# Design review of a nanobody against a Bacteroidota four helix bundle protein

The starting design was a 124-residue nanobody (VHH), modelled with its CDR3 lying along a helical face of the target and its framework against an adjoining loop. The target was a four helix bundle protein from Bacteroidota, possibly a single domain of it. Every structure and every verdict on binding here came from computation, and none from experiment.

Target sequence: MYTYNFEKLEIWQLSKNLTVMIYNTTKDFPDSEKFGITNQLRRAAVSIPTNIAEGVNKTSEKERSRYLQIAYGSSMEVISLLLISNELNYIYSEDLEKCRIIINEISNKINAYNRKLNTHSKS

Starting nanobody: QVQLQESGGGLVQAGGSLRLSCATSTHLSSLFAVAWFRQAPGKEREFVAVLNLVVDFTDYANSVKNRFTISRDNAKNTVYLQMNSLKPEDTAVYYCAAEVADLYQSSSLGEINWGQGTQVTVSS

Here is the predicted structure of the unmutated complex.
Amino acid sequence: MYTYNFEKLEIWQLSKNLTVMIYNTTKDFPDSEKFGITNQLRRAAVSIPTNIAEGVNKTSEKERSRYLQIAYGSSMEVISLLLISNELNYIYSEDLEKCRIIINEISNKINAYNRKLNTHSKS
Amino acid sequence: QVQLQESGGGLVQAGGSLRLSCATSTHLSSLFAVAWFRQAPGKEREFVAVLNLVVDFTDYANSVKNRFTISRDNAKNTVYLQMNSLKPEDTAVYYCAAEVADLYQSSSLGEINWGQGTQVTVSS
Repeated sequence: MYTYNFEKLEIWQLSKNLTVMIYNTTKDFPDSEKFGITNQLRRAAVSIPTNIAEGVNKTSEKERSRYLQIAYGSSMEVISLLLISNELNYIYSEDLEKCRIIINEISNKINAYNRKLNTHSKS
Repeated sequence: QVQLQESGGGLVQAGGSLRLSCATSTHLSSLFAVAWFRQAPGKEREFVAVLNLVVDFTDYANSVKNRFTISRDNAKNTVYLQMNSLKPEDTAVYYCAAEVADLYQSSSLGEINWGQGTQVTVSS
């Protein structure tokens, strides 16, 4: 069976795990949020591994960095909405902190990668 | 812009069944989620069911759980709501709503598109 290269990447595995956690955590959000913050969280979470997988398949480092920047933005959106959800009492602080740790690791790995790309001048 | 057309509503006796259809103007693969809502006269619109099209996840309002089933047919670009064991309190206009899958943007705001609605009337 073929294993895609992105499956071997730690940042993709972390983002997949985060996505699963978001789907589970949002299951008990109020019905009024089913097409509100629940849907927003799930879309932002799915966007992270999707853009990592897309980016690593690019031969251009500029294009790869662009997709990783989208994944970074989506990870920030996830933590922002989780913080709001916690203030609204939709999620328990323990679940928020588990996600925060994963999001911090994902964002740090993306920032480190982008720092490497930005040190290579192209004209 | 995604266009949605509901069909399958009508008059049915309590205990009966109906299947609503929500035909979309685009491939279902371009959508993030499709949901059904309903609105009875003098009441606020309420959530009924949702199908997440990216991870094939479903959820239901407690009032319809185990009686209603949301499903899809990708070849027909259609999402269904099978309504069994219908009760007079299920009487409402039923709307489908869809959100486009924009996974390549960092914004959480997706465009929600609504159908025109189909009337379901359950007589006792």

Residues are numbered sequentially along each chain, without an antibody numbering scheme. The target's loop residue Phe35 sat among the binder's Ala35, Phe37, Val50, Ala97 and Ile112, while Asp59 in CDR2 formed a salt bridge with target Lys34. Other CDR2 residues met target Tyr23. Along the helices, the binder's Phe32 and Glu99 engaged target Asn39 and Arg43, and its Leu103 and Tyr104 covered a stretch from target Val46 to Tyr67. Each mutant was made from, and compared with, the best design up to that point, called the parent.

1. Adding Phe32→Lys to the binder was predicted to make binding much weaker. In the parent, this CDR1 ring lay against target Asn39, Arg42 and Arg43, whereas the mutant could not be placed on the target with confidence. An aromatic ring can stack against arginine side chains, so lysine probably gave up that packing while bringing a positive charge to a positive patch. Phe32 stayed.

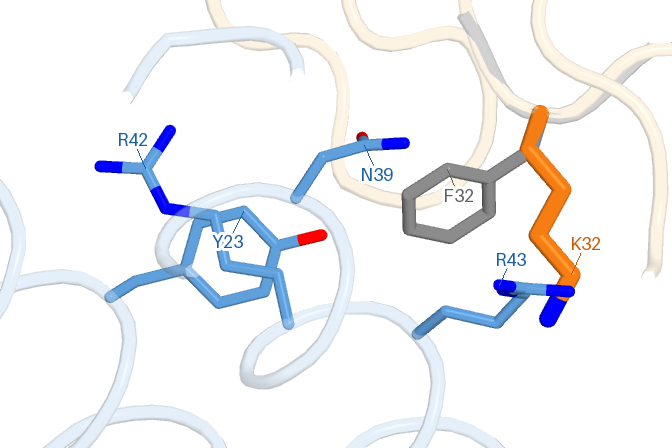
Phe32→Lys laid onto the parent's pose near target Asn39, Arg42 and Arg43, with the old side chain gray, the new one orange and target residues blue. Here and below, any dashes link polar atoms that lie close in one sampled model; the text counts only contacts that most of the models share.

2. Introduced into the parent, Glu99→Met produced a predicted gain in binding. The CDR3 glutamate had made a hydrogen bond to target Asn39 and a salt bridge with Arg43. Methionine traded these for packing against both residues, as well as Phe35 and Gln40. The binder's Gly110 also gained a backbone hydrogen bond to target Gln40, although its Phe57 lost contact with Tyr23. Beside the target's Phe35, a flexible nonpolar side chain was apparently worth more than a charge pair. This mutant became the parent.

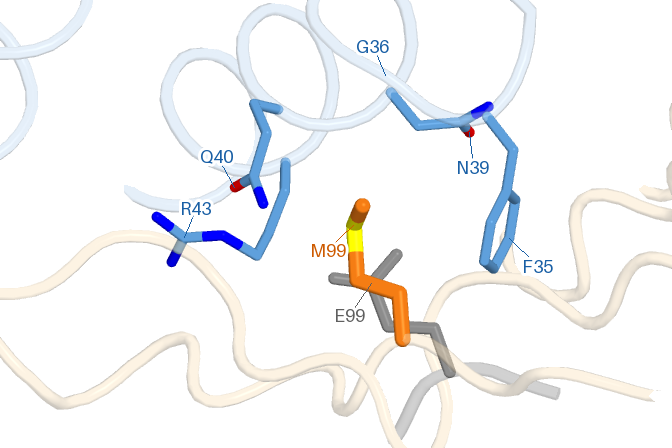
Glu99→Met among target Phe35, Asn39, Gln40 and Arg43.

3. As a variant of the parent, Leu103→Trp was modelled as a weaker binder. The CDR3 leucine had rested on target Val46 and Ser47, with backbone hydrogen bonds to Ser47 and Asn51. The mutant's pose was too uncertain to show what replaced them. The larger ring may have been hard to accommodate in the loop as it then stood, and the mutation was set aside.

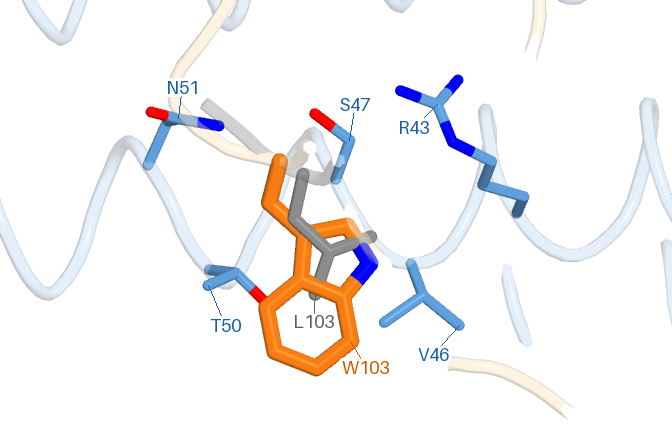
Leu103→Trp beside target Val46, Ser47, Thr50 and Asn51.

4. With Tyr104→Arg, the resulting binder was expected to hold the target more loosely than the parent did. The CDR3 tyrosine had packed against target Thr50, Glu54 and Tyr67, but arginine only grazed Asn51 and Ile70 and formed no salt bridge with Glu54. The binder's Ser107 and Ser108 gained backbone hydrogen bonds to target Arg43 and Glu77, respectively, while its Leu103 came off Val46. The long, charged side chain seemed to unsettle the loop without finding a partner, and it was not kept.

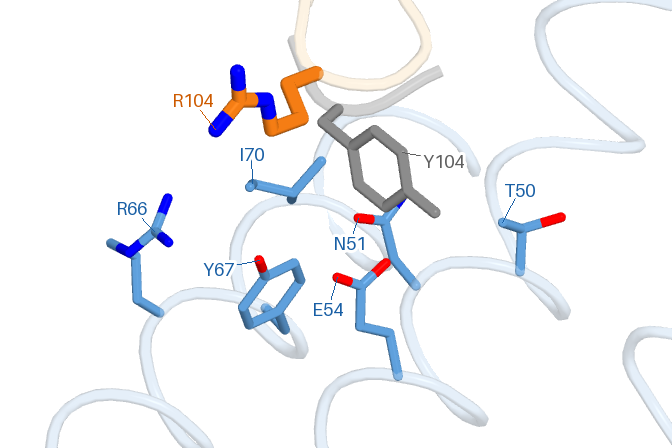
Tyr104→Arg near target Thr50, Asn51, Glu54, Tyr67 and Ile70.

5. Adding Ala101→Asp was predicted to weaken binding sharply. This CDR3 alanine had made only glancing contact with target Arg43, and no reliable pose emerged for the mutant. An acid near an arginine might have seemed attractive, and the contacts did not explain the loss. The parent was retained.

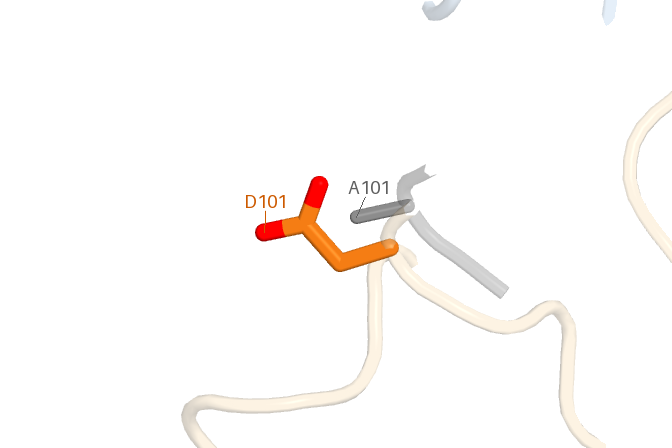
Ala101→Asp, with no target residue close enough to be drawn.

6. Introduced together, Phe32→Glu, Tyr104→Ile and Leu109→Tyr produced a predicted loss in binding. In the parent, Phe32 had packed on target Arg42, Arg43 and Val46, Tyr104 on Thr50, Glu54 and Tyr67, and Leu109 of CDR3 on Gln40. The mutant's placement was uncertain. Losing the ring at position 32 was a plausible cause, given the lysine result, but the three effects could not be separated. None was carried forward.

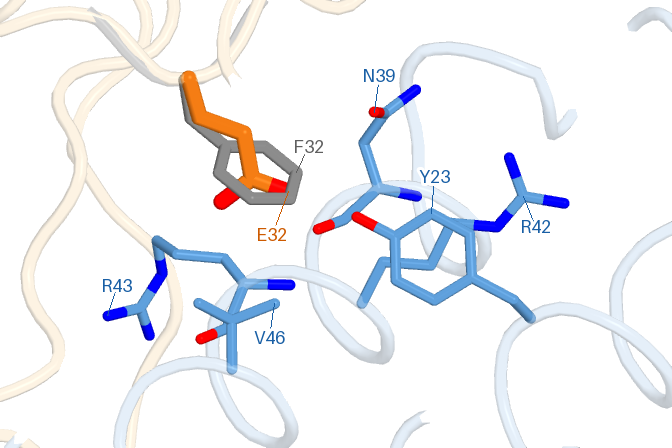
Phe32→Glu laid onto the parent's pose near target Arg42, Arg43 and Val46.

7. The variant combining Asn52→Asp, Leu103→Trp and Gln105→Gly was modelled as a much stronger binder. In CDR2, Asp52 kept the asparagine's hydrogen bond to target Tyr23 and added packing against it. Trp103 covered target Val46 and Ser47 as leucine had, keeping the backbone hydrogen bond to Asn51 but not the one to Ser47. Gly105, like the glutamine, only brushed target Ile70. Elsewhere, the binder's Tyr60 gained a backbone hydrogen bond to target Lys34, its Lys65 came near that same positive charge, and its Phe32 left Val46.

Because Trp103 alone had been unfavorable, its effect evidently depended on its companions, or they outweighed it. Glycine may have freed the loop to seat the larger ring, but no single mutation could be credited. All three passed into the new parent.

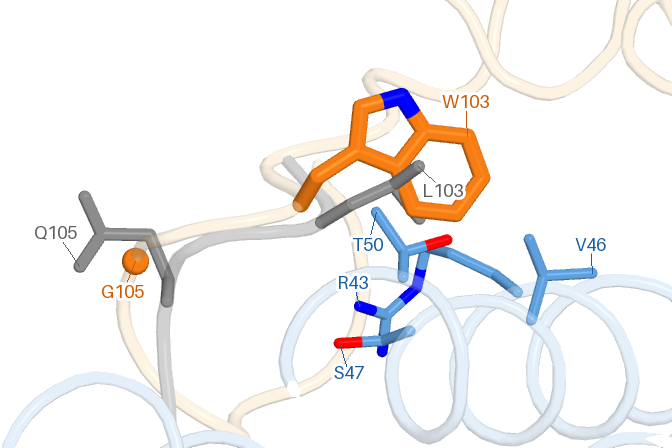
Leu103→Trp and Gln105→Gly, with target Arg43, Val46, Ser47 and Thr50.

8. With Ala33→Glu, the binder was expected to be far looser than the parent. The CDR1 alanine had sat just within reach of target Phe35 and Asn39, and the mutant had no dependable pose. A longer, charged side chain probably fitted poorly at the edge of the nonpolar pocket holding target Phe35. Ala33 stayed.

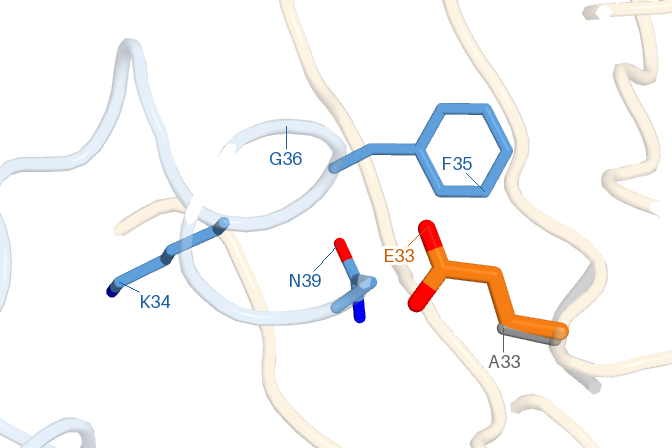
Ala33→Glu laid onto the parent's pose near target Phe35 and Asn39.

9. Adding Phe32→Glu, Ala35→Ser and Tyr104→Leu was predicted to make binding much weaker. The parent's Phe32 had contacted target Asn39, Arg42 and Arg43, its Ala35 had touched target Phe35, and its Tyr104 had covered Thr50, Asn51, Glu54 and Tyr67. The mutant could not be positioned reliably. Glutamate at position 32 again appeared in a losing combination, despite the neighboring arginines, though a hydroxyl in the nonpolar pocket or the change at 104 could also have contributed. The set was dropped.

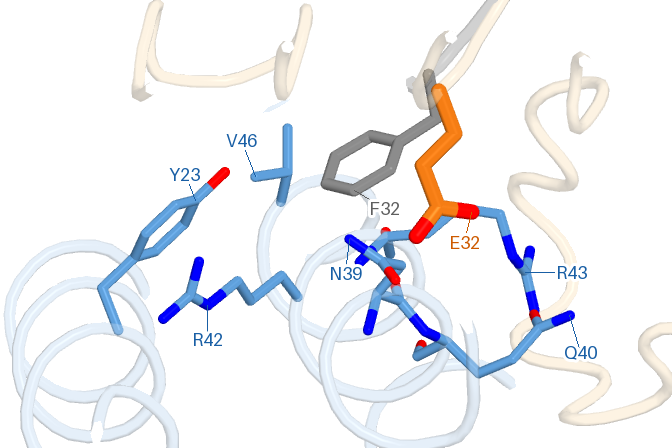
Phe32→Glu laid onto the parent's pose beside target Asn39, Arg42 and Arg43.

10. Introduced into the parent, Val50→Asn produced a computed loss in binding. The CDR2 valine had lightly touched target Lys34, Phe35 and Asn39. Asparagine made a hydrogen bond to Asn39, and the binder's Phe47 gained packing on target Asp31. However, binder Tyr60 lost its backbone hydrogen bond to target Lys34, and binder Lys65 moved away from that residue. The new bond apparently did not repay the shift around Lys34 or the added polarity beside target Phe35. Val50 stayed.

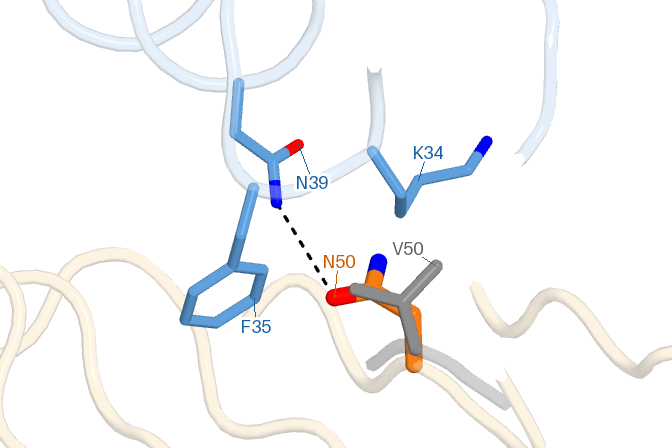
Val50→Asn beside target Lys34, Phe35 and Asn39.

11. The variant carrying Ala35→Val, Ala101→Gln and Gly110→Glu was modelled as a far weaker binder. In the parent, Ala35 had packed on target Phe35, Ala101 had skimmed Arg43, and Gly110 had made a backbone hydrogen bond to Gln40. No trustworthy pose was obtained. Each mutation enlarged a small residue, so crowding was a reasonable guess, though it could not be assigned to one site. The parent was unchanged.

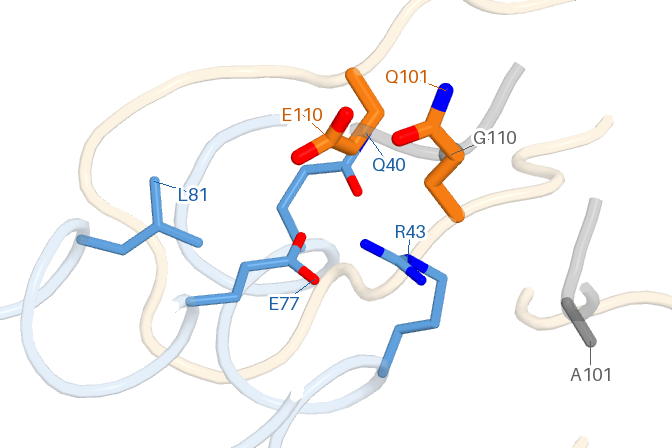
Gly110→Glu and Ala101→Gln laid onto the parent's pose near target Gln40, Arg43 and Glu77.

12. With Phe32→Trp, Val50→Ile and Asp59→Thr, the binder was expected to hold the target far more loosely. Phe32 had lain on target Asn39, Arg42 and Arg43, Val50 had bordered Lys34, Phe35 and Asn39, and Asp59 had packed and formed a salt bridge with Lys34. The mutant's pose was unresolved. Threonine could not supply that charge pair, and the two larger side chains may have fitted badly, but their individual costs remained unknown. All three were discarded.

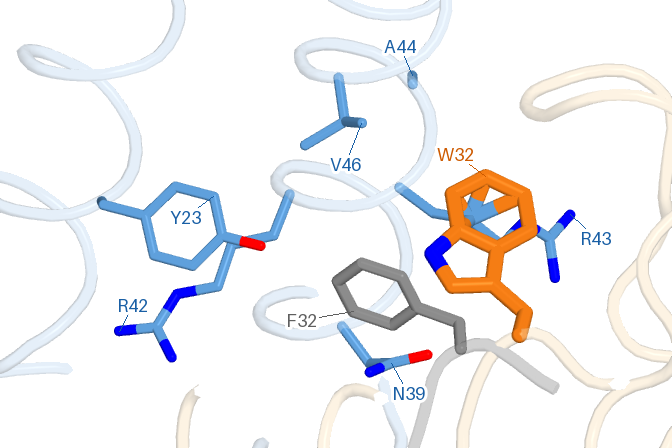
Phe32→Trp near target Tyr23, Asn39, Arg42 and Arg43.

13. Adding Met99→Glu, a return to the starting residue, was predicted to weaken binding greatly. Methionine had packed against target Phe35, Asn39, Gln40 and Arg43, and with glutamate the complex was no longer modelled confidently. Position 99 had now been changed alone in both directions, in different parents, and both comparisons favored methionine. This supported the inference that the site preferred nonpolar packing to a salt bridge. Met99 stayed.

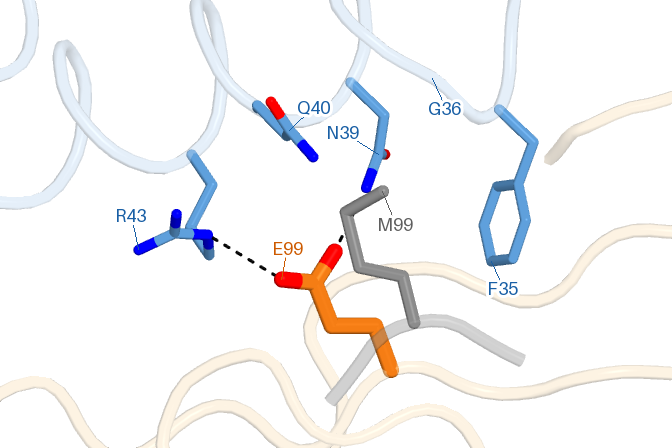
Met99→Glu among target Phe35, Asn39, Gln40 and Arg43.

14. Introduced into the parent, Tyr104→Gly produced a predicted gain in binding. The tyrosine's packing on target Thr50, Asn51, Glu54 and Tyr67 gave way to a backbone hydrogen bond from glycine to Glu54. The binder's Asp102 also gained a salt bridge with target Arg43 and backbone hydrogen bonds to Ser47 and Asn51. Removing the side chain probably let CDR3 settle against the helices through its main chain, which would fit the lack of benefit from arginine, isoleucine or leucine here, although those were tried in earlier parents and the last two only in combinations. This mutant became the parent.

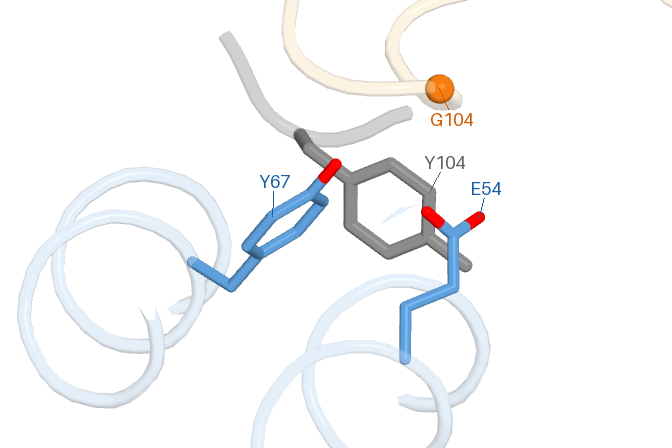
Tyr104→Gly near target Glu54 and Tyr67, with the old binder laid onto the new pose.

15. As a variant of the parent, Gly105→Ser was modelled as a much weaker binder. Gly105 had by now formed backbone hydrogen bonds to target Arg66 and Tyr67, whereas serine made only slight contact with Ile70. The backbone bonds from binder Asp102 to target Ser47 and Asn51, and from binder Gly104 to Glu54, also disappeared. Such a broad loss from so small an addition suggested that the loop needed the close approach or the backbone angles that glycine allows. Gly105 stayed.

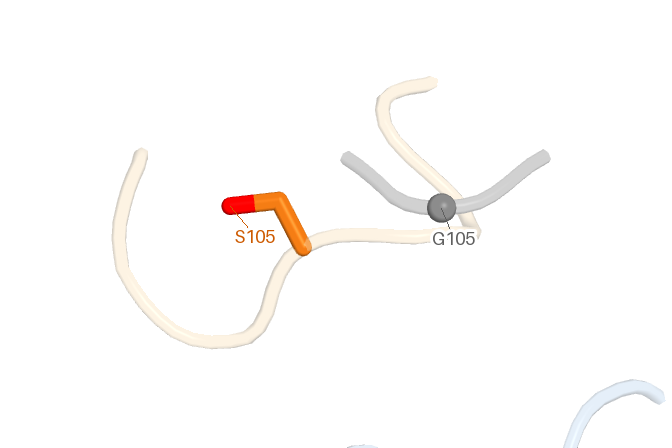
Gly105→Ser with the old binder laid onto the new pose and no target residue close enough to be drawn.

The best design overall was mutant 14, which carried Asn52→Asp, Glu99→Met, Leu103→Trp, Tyr104→Gly and Gln105→Gly. It was predicted to bind far better than the starting design, and its interface was modelled with confidence.

Final nanobody: QVQLQESGGGLVQAGGSLRLSCATSTHLSSLFAVAWFRQAPGKEREFVAVLDLVVDFTDYANSVKNRFTISRDNAKNTVYLQMNSLKPEDTAVYYCAAMVADWGGSSSLGEINWGQGTQVTVSS

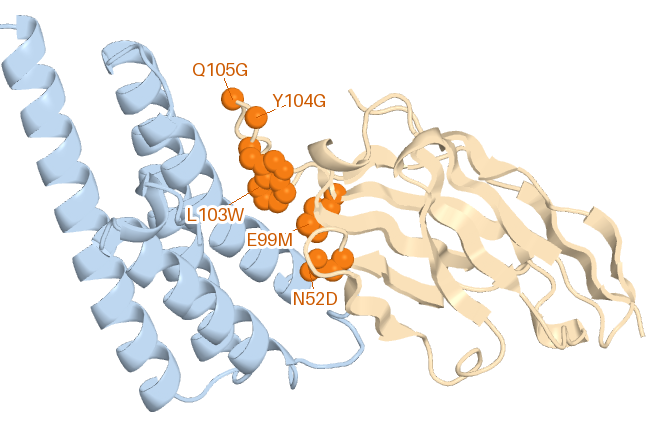
The whole final complex, with the target pale blue, the binder pale orange and the side chains that differ from the start as orange spheres.

Around the target's Phe35, the predictions favored a nonpolar pocket, formed by the binder's Ala35, Phe37, Phe47, Val50, Ala97, Met99 and Ile112, with the clearest evidence for methionine at 99. They favored keeping binder Phe32 against target Asn39, Arg42 and Arg43. The best design also paired binder Asp59 with target Lys34 and binder Asp52 with target Tyr23, though neither was tested alone. Further along the helices, the preferred CDR3 had Asp102 reaching target Arg43, Trp103 lying on Val46, Ser47 and Thr50, and glycines at 104 and 105 presenting their backbone to Glu54, Arg66 and Tyr67. Trp103 was favored only in company with Asp52 and Gly105.

The predictions disfavored charged replacements at binder positions 32, 33, 99 and 101, asparagine at 50, arginine at 104, and even a side chain as small as serine at 105 once the glycine pair was in place. Overall, they favored close nonpolar packing at the target's loop and backbone hydrogen bonds along its helices over new charges placed near its arginines.